Reading an antibody interface through its substitutions

The starting design is an antibody Fv whose heavy chain (HC) and light chain (LC) sit across a helical surface and the neighboring loops of a coil containing protein from unclassified Caudoviricetes.

Target sequence: MQTTTWQQFYKSFLQVLETTPSYRLGQHFMNMFIYDTSEFTCDEVCKGLWNKTGDQAFTQCFEVINKYQWDVENLPLVNRSK

Starting design: VH: QVQLQESGPGLVKPSETLSLTCTVSGFSSTSRSLHWVRQAPGKGLEWLGVIYANGGTDYNTPFTSRLTISVDTSKNQFSLKLSSVTAADTAVYYCARYNNFPFDHWGQGTLVTVSS VL: EIVLTQSPDFQSVTPKEKVTITCRASQSVVKILHWYQQKPDQSPKLLIKHASTLESGIPSRFSGSGSGTDFTLTINSLEAEDAATYYCQQSLMYPFTFGQGTKLEIK

Here is the predicted structure of the unmutated complex.
């Protein structure tokens, strides 16, 4: 399982934001850690996160991390196959 | 239990390289990042940089050309090197464990004096 | 860089009184703001994490509040052993920064 840190995650968000100003923190969090695989469910705690940015998104990201007891130095990257 | 201890020479001559180690126990250098922070006598705290479990580093901007942080995972030891020191680099140097945003454990600190 | 400004710089206080120290951030740090105590010749000690969460082993007379840019550390009923310098610190983004410190002395 690949992992990342919160700081690397946030840095990558800022990098995308440089070229795509409408990109959202909640969107980035869901893209990297949640993604809609059939085996992972993040229903109530992730509600509305995709559309959030700023302080509200950050707070909700932390709520997700706490609910699943994730380690911010070993955040579990979603496995992507193509 | 988590413990950190800094070590190194207390006196360094100007223009030379300051070299310190931080020996850790109670956590693995392969699972946690380690940060260095310093405090000039009578002054506040200044973040220097971090080394991640994977060996990557990030440095505070003023130090990017002079600072090297490294890790020896077989010894659970972190190292700091600061080149071309001046009297302004006289400080107590701390290593600190980052844990879910705060620094929850600090070493005791080691004073480094830069003097001829 | 996020600048943290503490107030006051120094306070001389009587035991058993309530002490309030503030920290203002130059931009929002959400709740990623921590408080440390440093006694003379000692390393910093974590008191409060994430603005308001008391670290294990820290006396309940310490508390923290705030979010965004304005944060407060409170000591309810000061003890003599609380004479120290207190620092706020943000770790939302690099470089991590500290407030300039608030020194408390006992009258």
């Amino acid at each position: 399982m690949q992992t990342t840190t919160w700081q690397q995650f946030y840095k990558s968000f800022l990098q995308v934001l440089e070229t795509t100003p409408s990109y959202r923190l909640g969107q980035h969090f869901m893209n990297m850690f949640i993604y809609d695989t059939s085996e992972f469910t993040c229903d109530e705690v992730c509600k509305g996160l995709w559309n959030k940015t700023g302080d509200q998104a950050f707070t909700q990201c932390f709520e997700v991390i706490n609910k699943y007891q994730w380690d911010v130095e070993n955040l579990p990257l979603v496995n992507r196959s193509k | 239990q988590v413990q950190l201890q800094e070590s190194g020479p207390g006196l360094v001559k100007p223009s030379e390289t300051l070299s310190l180690t931080c020996t850790v126990s109670g956590f693995s250098s392969t699972s946690r990042s380690l940060h260095w922070v310093r405090q000039a006598p009578g002054k506040g705290l200044e973040w220097l940089g971090v080394i991640y479990a994977n060996g990557g580093t990030d440095y505070n901007t003023p130090f990017t050309s002079r600072l090297t942080i490294s890790v020896d995972t077989s010894k659970n030891q972190f190292s700091l090197k600061l080149s071309s020191v001046t009297a302004a680099d006289t400080a107590v140097y701390y290593c600190a464990r980052y844990n879910n945003f705060p620094f929850d454990h600090w070493g005791q600190g080691t004073l480094v004096t830069v003097s001829s | 860089e996020i600048v943290l400004t503490q107030s006051p710089d120094f306070q001389s206080v009587t035991p058993k009184e309530k002490v309030t120290i503030t920290c203002r951030a130059s931009q929002s740090v959400v709740k990623i703001l921590h408080w440390y105590q440093q006694k003379p010749d000692q390393s910093p000690k974590l008191l409060i994490k994430h603005a308001s969460t008391l670290e294990s082993g820290i006396p309940s007379r310490f508390s923290g509040s705030g979010s965004g840019t304005d944060f407060t550390l409170t000591i309810n009923s000061l003890e003599a052993e609380d004479a120290a310098t207190y620092y706020c610190q943000q770790s939302l983004m690099y470089p991590f920064t500290f407030g300039q410190g608030t020194k408390l002395e006992i009258k």

Binder residues carry the prefix HC or LC, and numbering runs sequentially along each chain. HC R32 forms salt bridges with target loop residues D71 and E73, and HC S33 hydrogen bonds to E73. On the target's helices, HC F101 rests against W6 and F62, while the LC loops cover Q7, Y10, D55 and F58. All structures and outcomes here are computed, and none is measured in a lab. Each variant is made from and compared with the best design so far, called the working design.

1. What does HC S33D do in CDR-H1? It is predicted to diminish binding sharply. HC S33 hydrogen bonds to target E73 through its backbone and its side chain, whereas the variant cannot be placed on the target reliably. Aspartate would set a negative charge beside the glutamate, so repulsion is a likely cause. The starting design remains the working design.

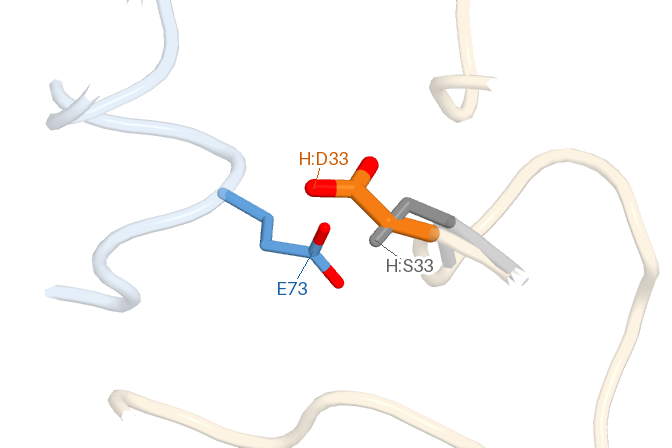
HC S33D is laid onto the earlier design's pose, with the old side chain gray, the new one orange and target E73 blue. Throughout, dashed lines are the polar contacts of just the one model drawn; the text counts only contacts that most of the models share.

2. How do HC N100P and LC I32Y fare together? The pair ranks far worse and is dropped. In the working design, HC N100 in CDR-H3 lies against target V72, and LC I32 in CDR-L1 against target F58. The variant has no dependable pose to inspect. Proline may distort its loop, or tyrosine may be too bulky, but their effects cannot be separated.

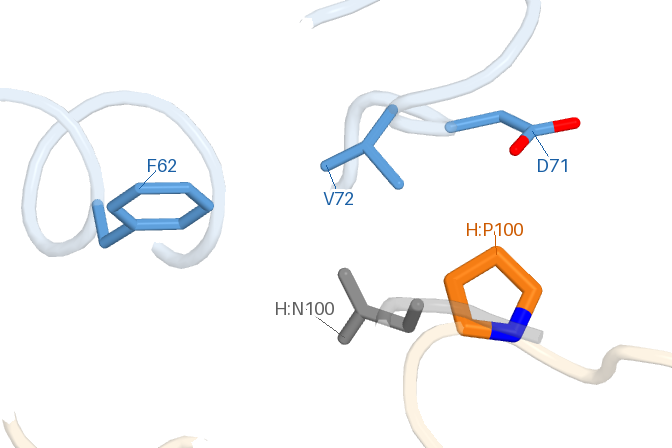
HC N100P is shown with target F62, D71 and V72.

3. What about HC N100I alone? This substitution is predicted to destabilize the complex greatly. The asparagine touches target V72, but with isoleucine the binder's placement becomes uncertain. Although a hydrophobic side chain seems a natural partner for valine, the loop may need asparagine's polarity or the backbone shapes it allows. HC N100 stays.

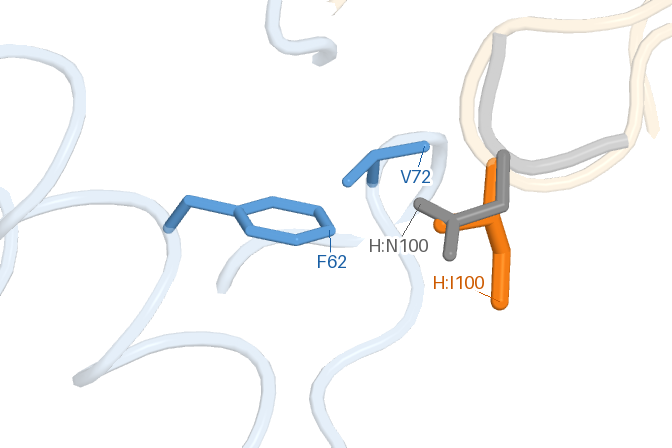
HC N100I appears beside target F62 and V72.

4. Does HC R32K change the picture? The variant ranks about the same. Arginine forms salt bridges with target D71 and E73, while lysine keeps the positive charge but makes no lasting contact. Those particular bridges therefore seem to add little, perhaps because water competes for the charged groups. The working design keeps HC R32.

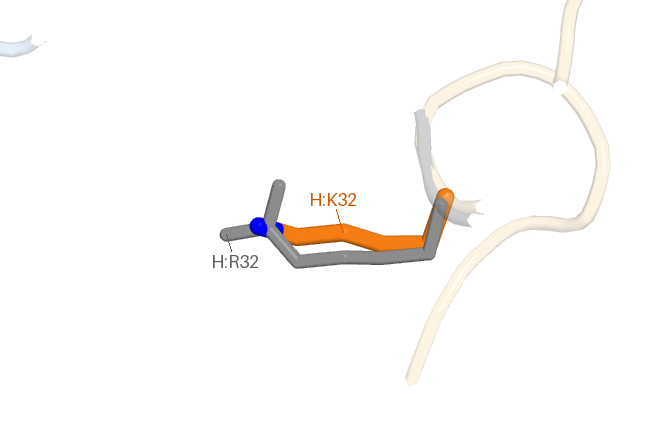
HC R32K is shown with the old binder laid onto the new pose and no target residue near enough to draw.

5. What follows from LC M93I in CDR-L3? It is predicted to boost binding and enters the working design. Methionine and isoleucine both lie against target Y10, and the backbone hydrogen bond from LC S91 to target Q7 is lost. The stiffer, branched side chain may suit this particular setting, but the contacts do not explain the gain.

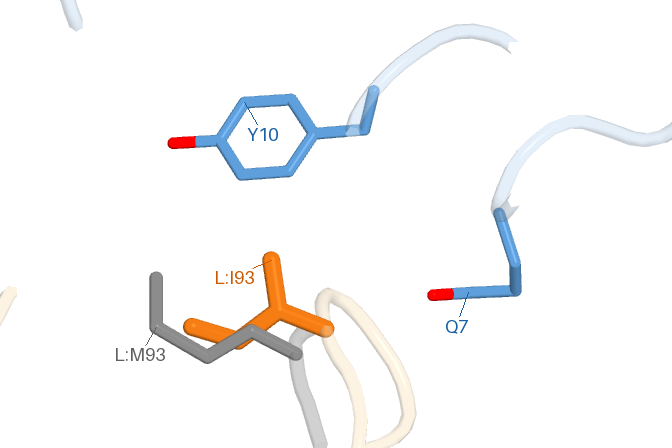
LC M93I is shown with target Q7 and Y10.

6. How does LC I32L compare? Predicted binding is essentially unchanged. LC I32 now rests on target F62, and leucine meets target F58 instead. Elsewhere, HC R32 gains a salt bridge with target E73 and LC S91 regains its bond to target Q7, while HC N100 loses hydrogen bonds to the backbone of target W70 and V72. These changes may roughly cancel, and LC I32 is retained.

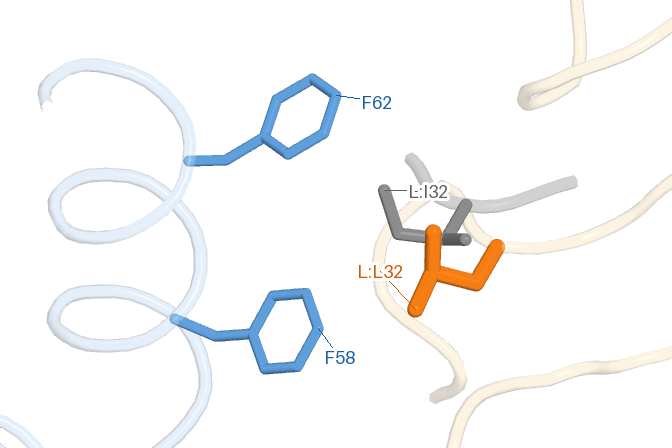
LC I32L is drawn with target F58 and F62.

7. What happens with HC Y52D plus LC V30Y? Together they are predicted to stabilize the complex. In CDR-H2, HC position 52 trades packing against target T5 for a hydrogen bond to target Q8. In CDR-L1, valine touches target F58 and T59, whereas the larger tyrosine spans target Y10, G54, D55 and F58. The binder also settles differently, restoring the bond from LC S91 to target Q7. Broader cover of the aromatic patch plausibly helps, but neither substitution can take sole credit. Both are carried forward.

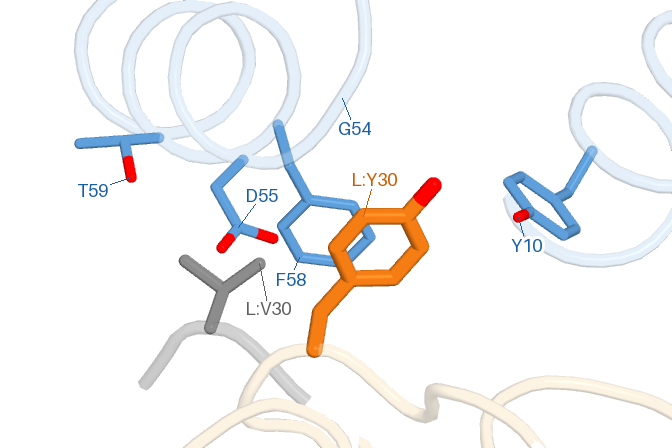
LC V30Y is shown among target Y10, G54, D55, F58 and T59.

8. Where does HC S33D combined with LC L92I rank? It ranks far worse, and neither substitution is kept. Beforehand, HC S33 hydrogen bonds to target E73, while LC L92 sits against target Y10 and F58 and bonds through its backbone to target Q7. Afterward, no trustworthy pose emerges. Variant 1 suggests that the aspartate could account for the drop, so the effect of LC L92I remains unknown.

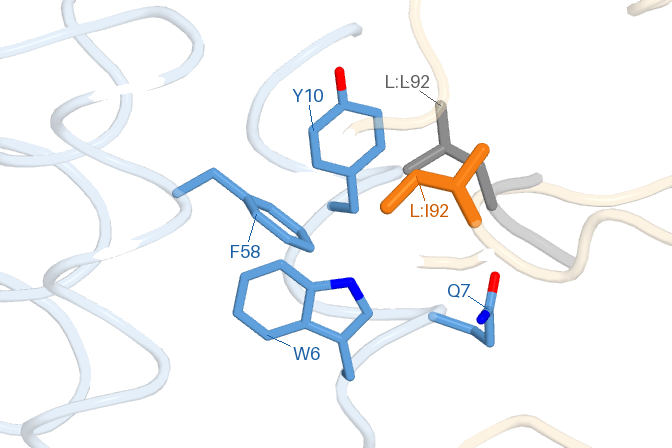
LC L92I appears with target W6, Q7, Y10 and F58.

9. What does HC S33D do by itself in the current working design? Again it is predicted to diminish binding greatly. This time there is a pose to read, though a shifted one. Aspartate keeps the backbone hydrogen bond to target E73 but loses serine's side-chain bond and brings like charges close together. LC L92 also loses its backbone bond to target Q7. This supports repulsion as the explanation, and HC S33 stays.

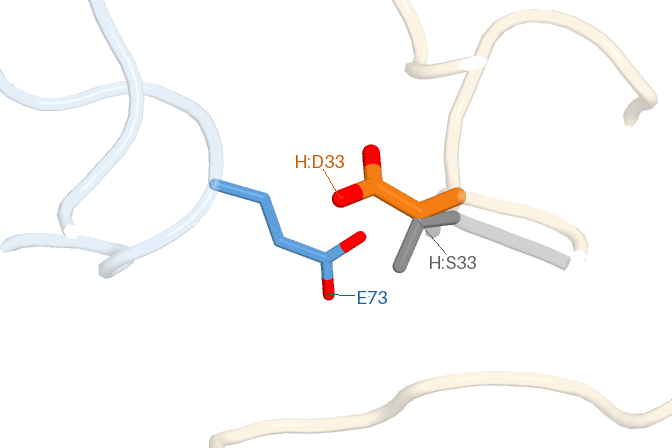
HC S33D is drawn next to target E73.

10. How does the complex respond to HC F101T in CDR-H3? The substitution is predicted to destabilize it severely. Phenylalanine lies against target W6 and F62, whereas the small, polar threonine only grazes target V72. HC Y98 gains a hydrogen bond to target Q7, but LC L92 loses its own, and the salt bridge from HC R32 to target E73 goes. Uncovering the target's aromatic rings is probably the main cost. HC F101 is kept.

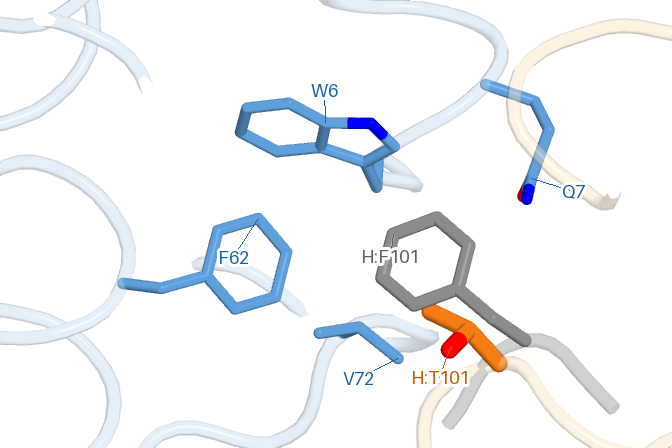
HC F101T is shown with target W6, Q7, F62 and V72.

11. What comes of HC A53P in CDR-H2? The variant ranks better and becomes the working design. Alanine scarcely reaches target E73, while the proline ring rests against it, although LC L92 loses its backbone bond to target Q7. Proline offers more surface without adding charge, and it may also hold the loop in a suitable shape.

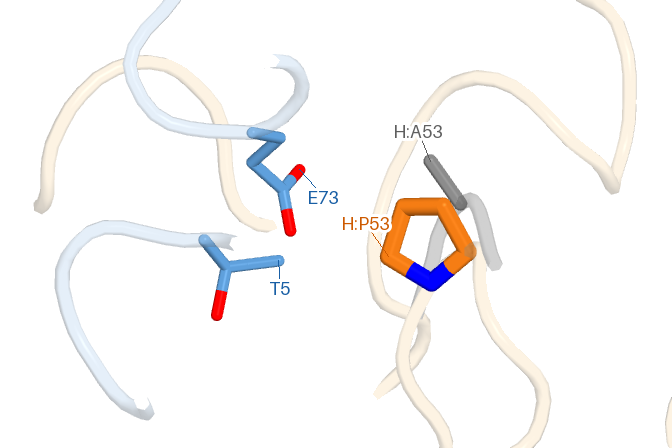
HC A53P appears with target T5 and E73.

12. What is the joint effect of HC N54Y and HC Y98L? They are predicted to diminish binding. HC N54 only skims target T3 and T4, whereas tyrosine lies against them and hydrogen bonds to target T3, N74 and the E73 backbone. Leucine at HC position 98 still touches target E73 but gives up the hydrogen bond and packing with target Q7. HC R32 and HC P53 also lose their interactions with target E73. The losses may outweigh the new contacts, though neither substitution is tested alone. Both are set aside.

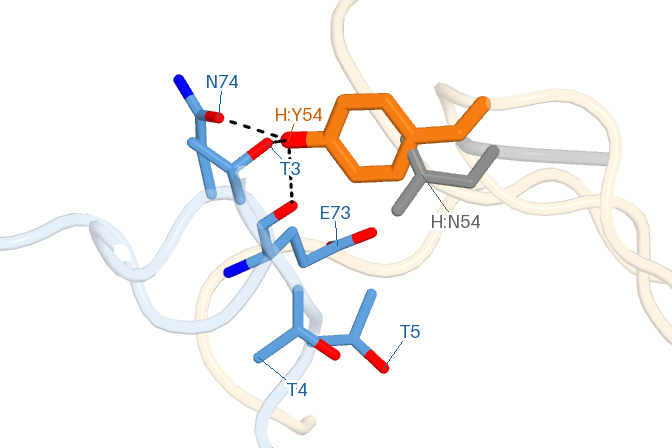
HC N54Y is shown with target T3, T4, T5, E73 and N74.

13. How does HC F101H fare? It ranks far worse, so phenylalanine stays. Histidine still meets target W6 and F62, and the contact lost is the salt bridge from HC R32 to target E73, which hardly explains so large a fall. Taken with the threonine result, this suggests that the site favors a large nonpolar ring, and that a smaller, more polar one is a poor replacement even when it touches the same neighbors.

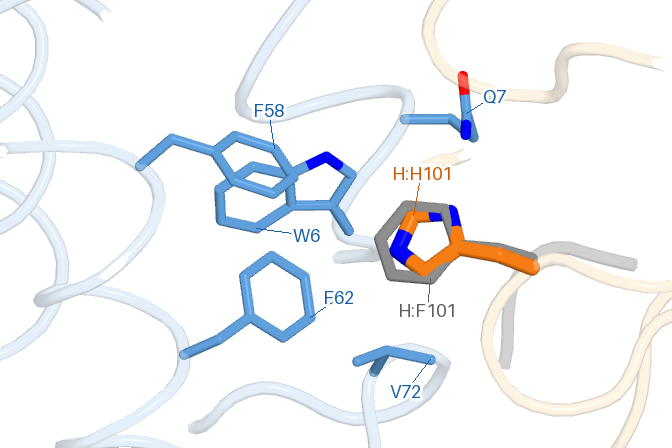
HC F101H is drawn among target W6, Q7, F58, F62 and V72.

14. What if HC D52Y is paired with HC Y98I? The pair is predicted to destabilize the complex substantially and is not kept. HC D52 now only brushes target T5 and Q8, and the restored tyrosine rests on T5. Isoleucine loses the hold that HC Y98 has on target Q7 and hardly reaches target E73, from which HC P53 also disengages. As in variant 12, suspicion falls on removing HC Y98, but the accompanying substitution may contribute.

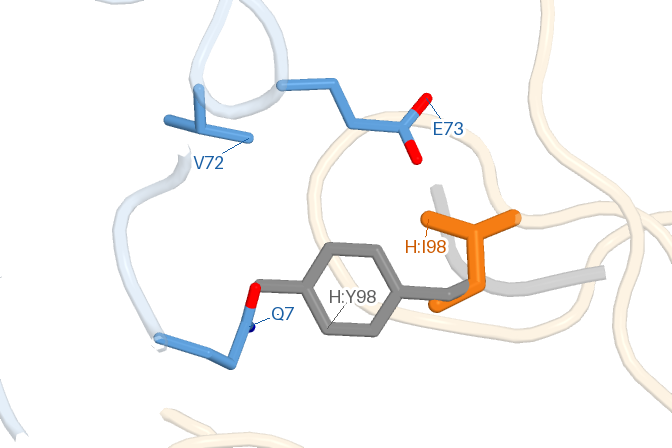
HC Y98I appears with target Q7, V72 and E73.

15. What does LC I93M, a return to the starting residue, do here? It is predicted to boost binding, and methionine is carried forward. Either side chain contacts target Y10 and L14. Elsewhere, HC F101 gains contact with target F58 and HC D52 with target T5, while HC R32 loses its bridge to target E73. Since the opposite exchange ranks better in variant 5, the preference here seems to depend on the rest of the binder, perhaps including the tyrosine now at LC position 30.

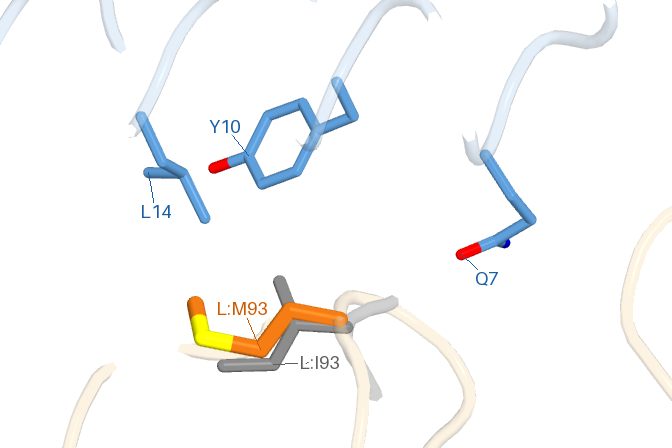
LC I93M is shown with target Q7, Y10 and L14.

16. How do LC L92Y and LC Y94N act together in CDR-L3? This variant ranks far worse. Tyrosine keeps leucine's packing against target Y10 and F58 and adds a hydrogen bond to Y10, but asparagine makes only glancing contact with target Q7, which LC Y94 covers. Despite new hydrogen bonds elsewhere, HC D58 loses its bond to target Q8, HC Y98 its packing with target Q7, and HC F101 its contact with target F58. Looser packing around target Q7 may be responsible, though blame cannot be assigned to either substitution. The working design is unchanged.

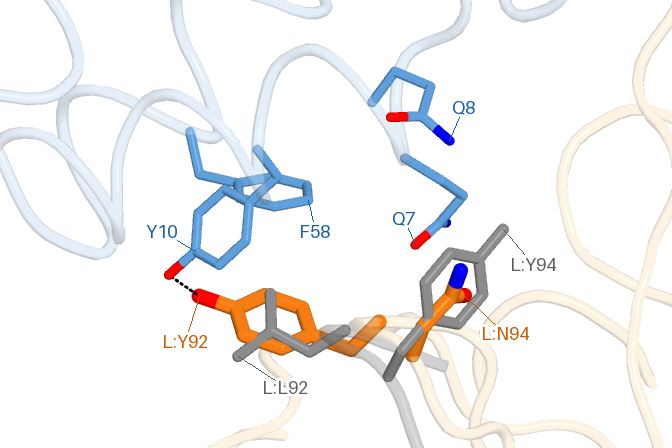
LC L92Y and LC Y94N are drawn with target Q7, Q8, Y10 and F58.

17. What results from HC N100V with LC Y30G? The combination is predicted to diminish binding steeply and is dropped. Valine rests against target V72, where asparagine makes only faint contact with target F62 and V72. Glycine has no side chain to replace the tyrosine's cover of target G54, D55 and F58. That loss is a plausible cause, but valine branches much like the isoleucine of variant 3, so either substitution could be costly.

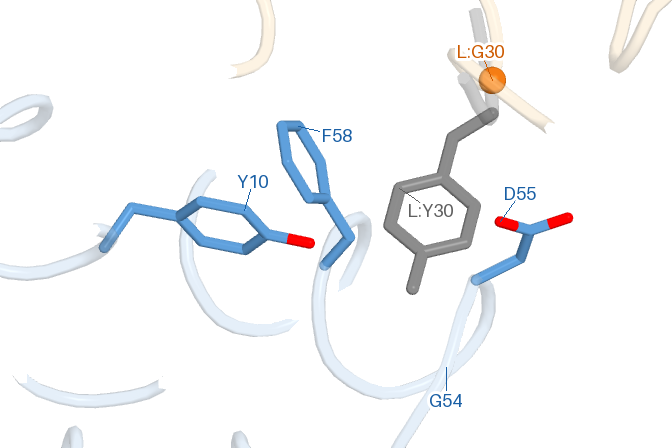
LC Y30G is shown with target Y10, G54, D55 and F58.

The best design overall is variant 15, which ranks far better than the start and has a confidently predicted interface. It carries HC Y52D, HC A53P and LC V30Y, with LC position 93 back at methionine.

Final design: VH: QVQLQESGPGLVKPSETLSLTCTVSGFSSTSRSLHWVRQAPGKGLEWLGVIDPNGGTDYNTPFTSRLTISVDTSKNQFSLKLSSVTAADTAVYYCARYNNFPFDHWGQGTLVTVSS VL: EIVLTQSPDFQSVTPKEKVTITCRASQSVYKILHWYQQKPDQSPKLLIKHASTLESGIPSRFSGSGSGTDFTLTINSLEAEDAATYYCQQSLMYPFTFGQGTKLEIK

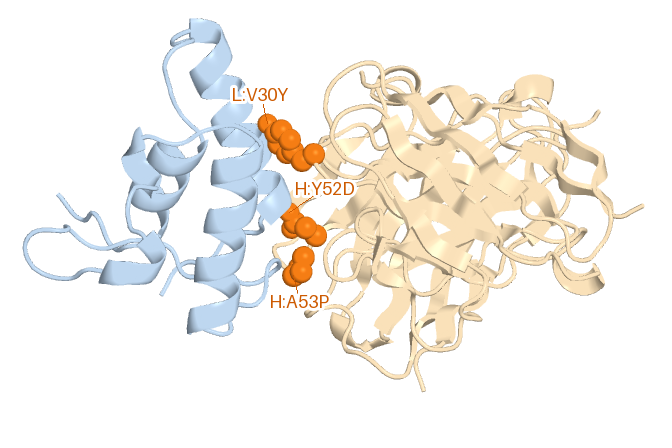
The whole final complex is shown with the target pale blue, the binder pale orange and the side chains that differ from the start as orange spheres.

Against this target, the predictions favor broad hydrophobic cover of the helices. HC F101 lies against target W6, F58 and F62, and smaller or more polar replacements rank far worse. LC Y30, LC I32 and LC L92 gather around target F58, with leucine also tolerated at LC position 32. LC position 93 offers a hydrophobic side chain to target Y10 and L14, preferably methionine in the final setting. Around target Q7, the predictions favor keeping HC Y98 and LC Y94, although the evidence for these, as for LC Y30 and HC D52, comes from paired substitutions.

At the target's acidic loop, the favored partners for E73 are a small, neutral hydrogen bond donor at HC S33 and a proline at HC position 53, while the salt bridges of HC R32 appear less important. The predictions argue against a negative charge at HC position 33, a branched hydrophobic side chain in place of HC N100, and giving up the binder's aromatic packing in exchange for contacts elsewhere.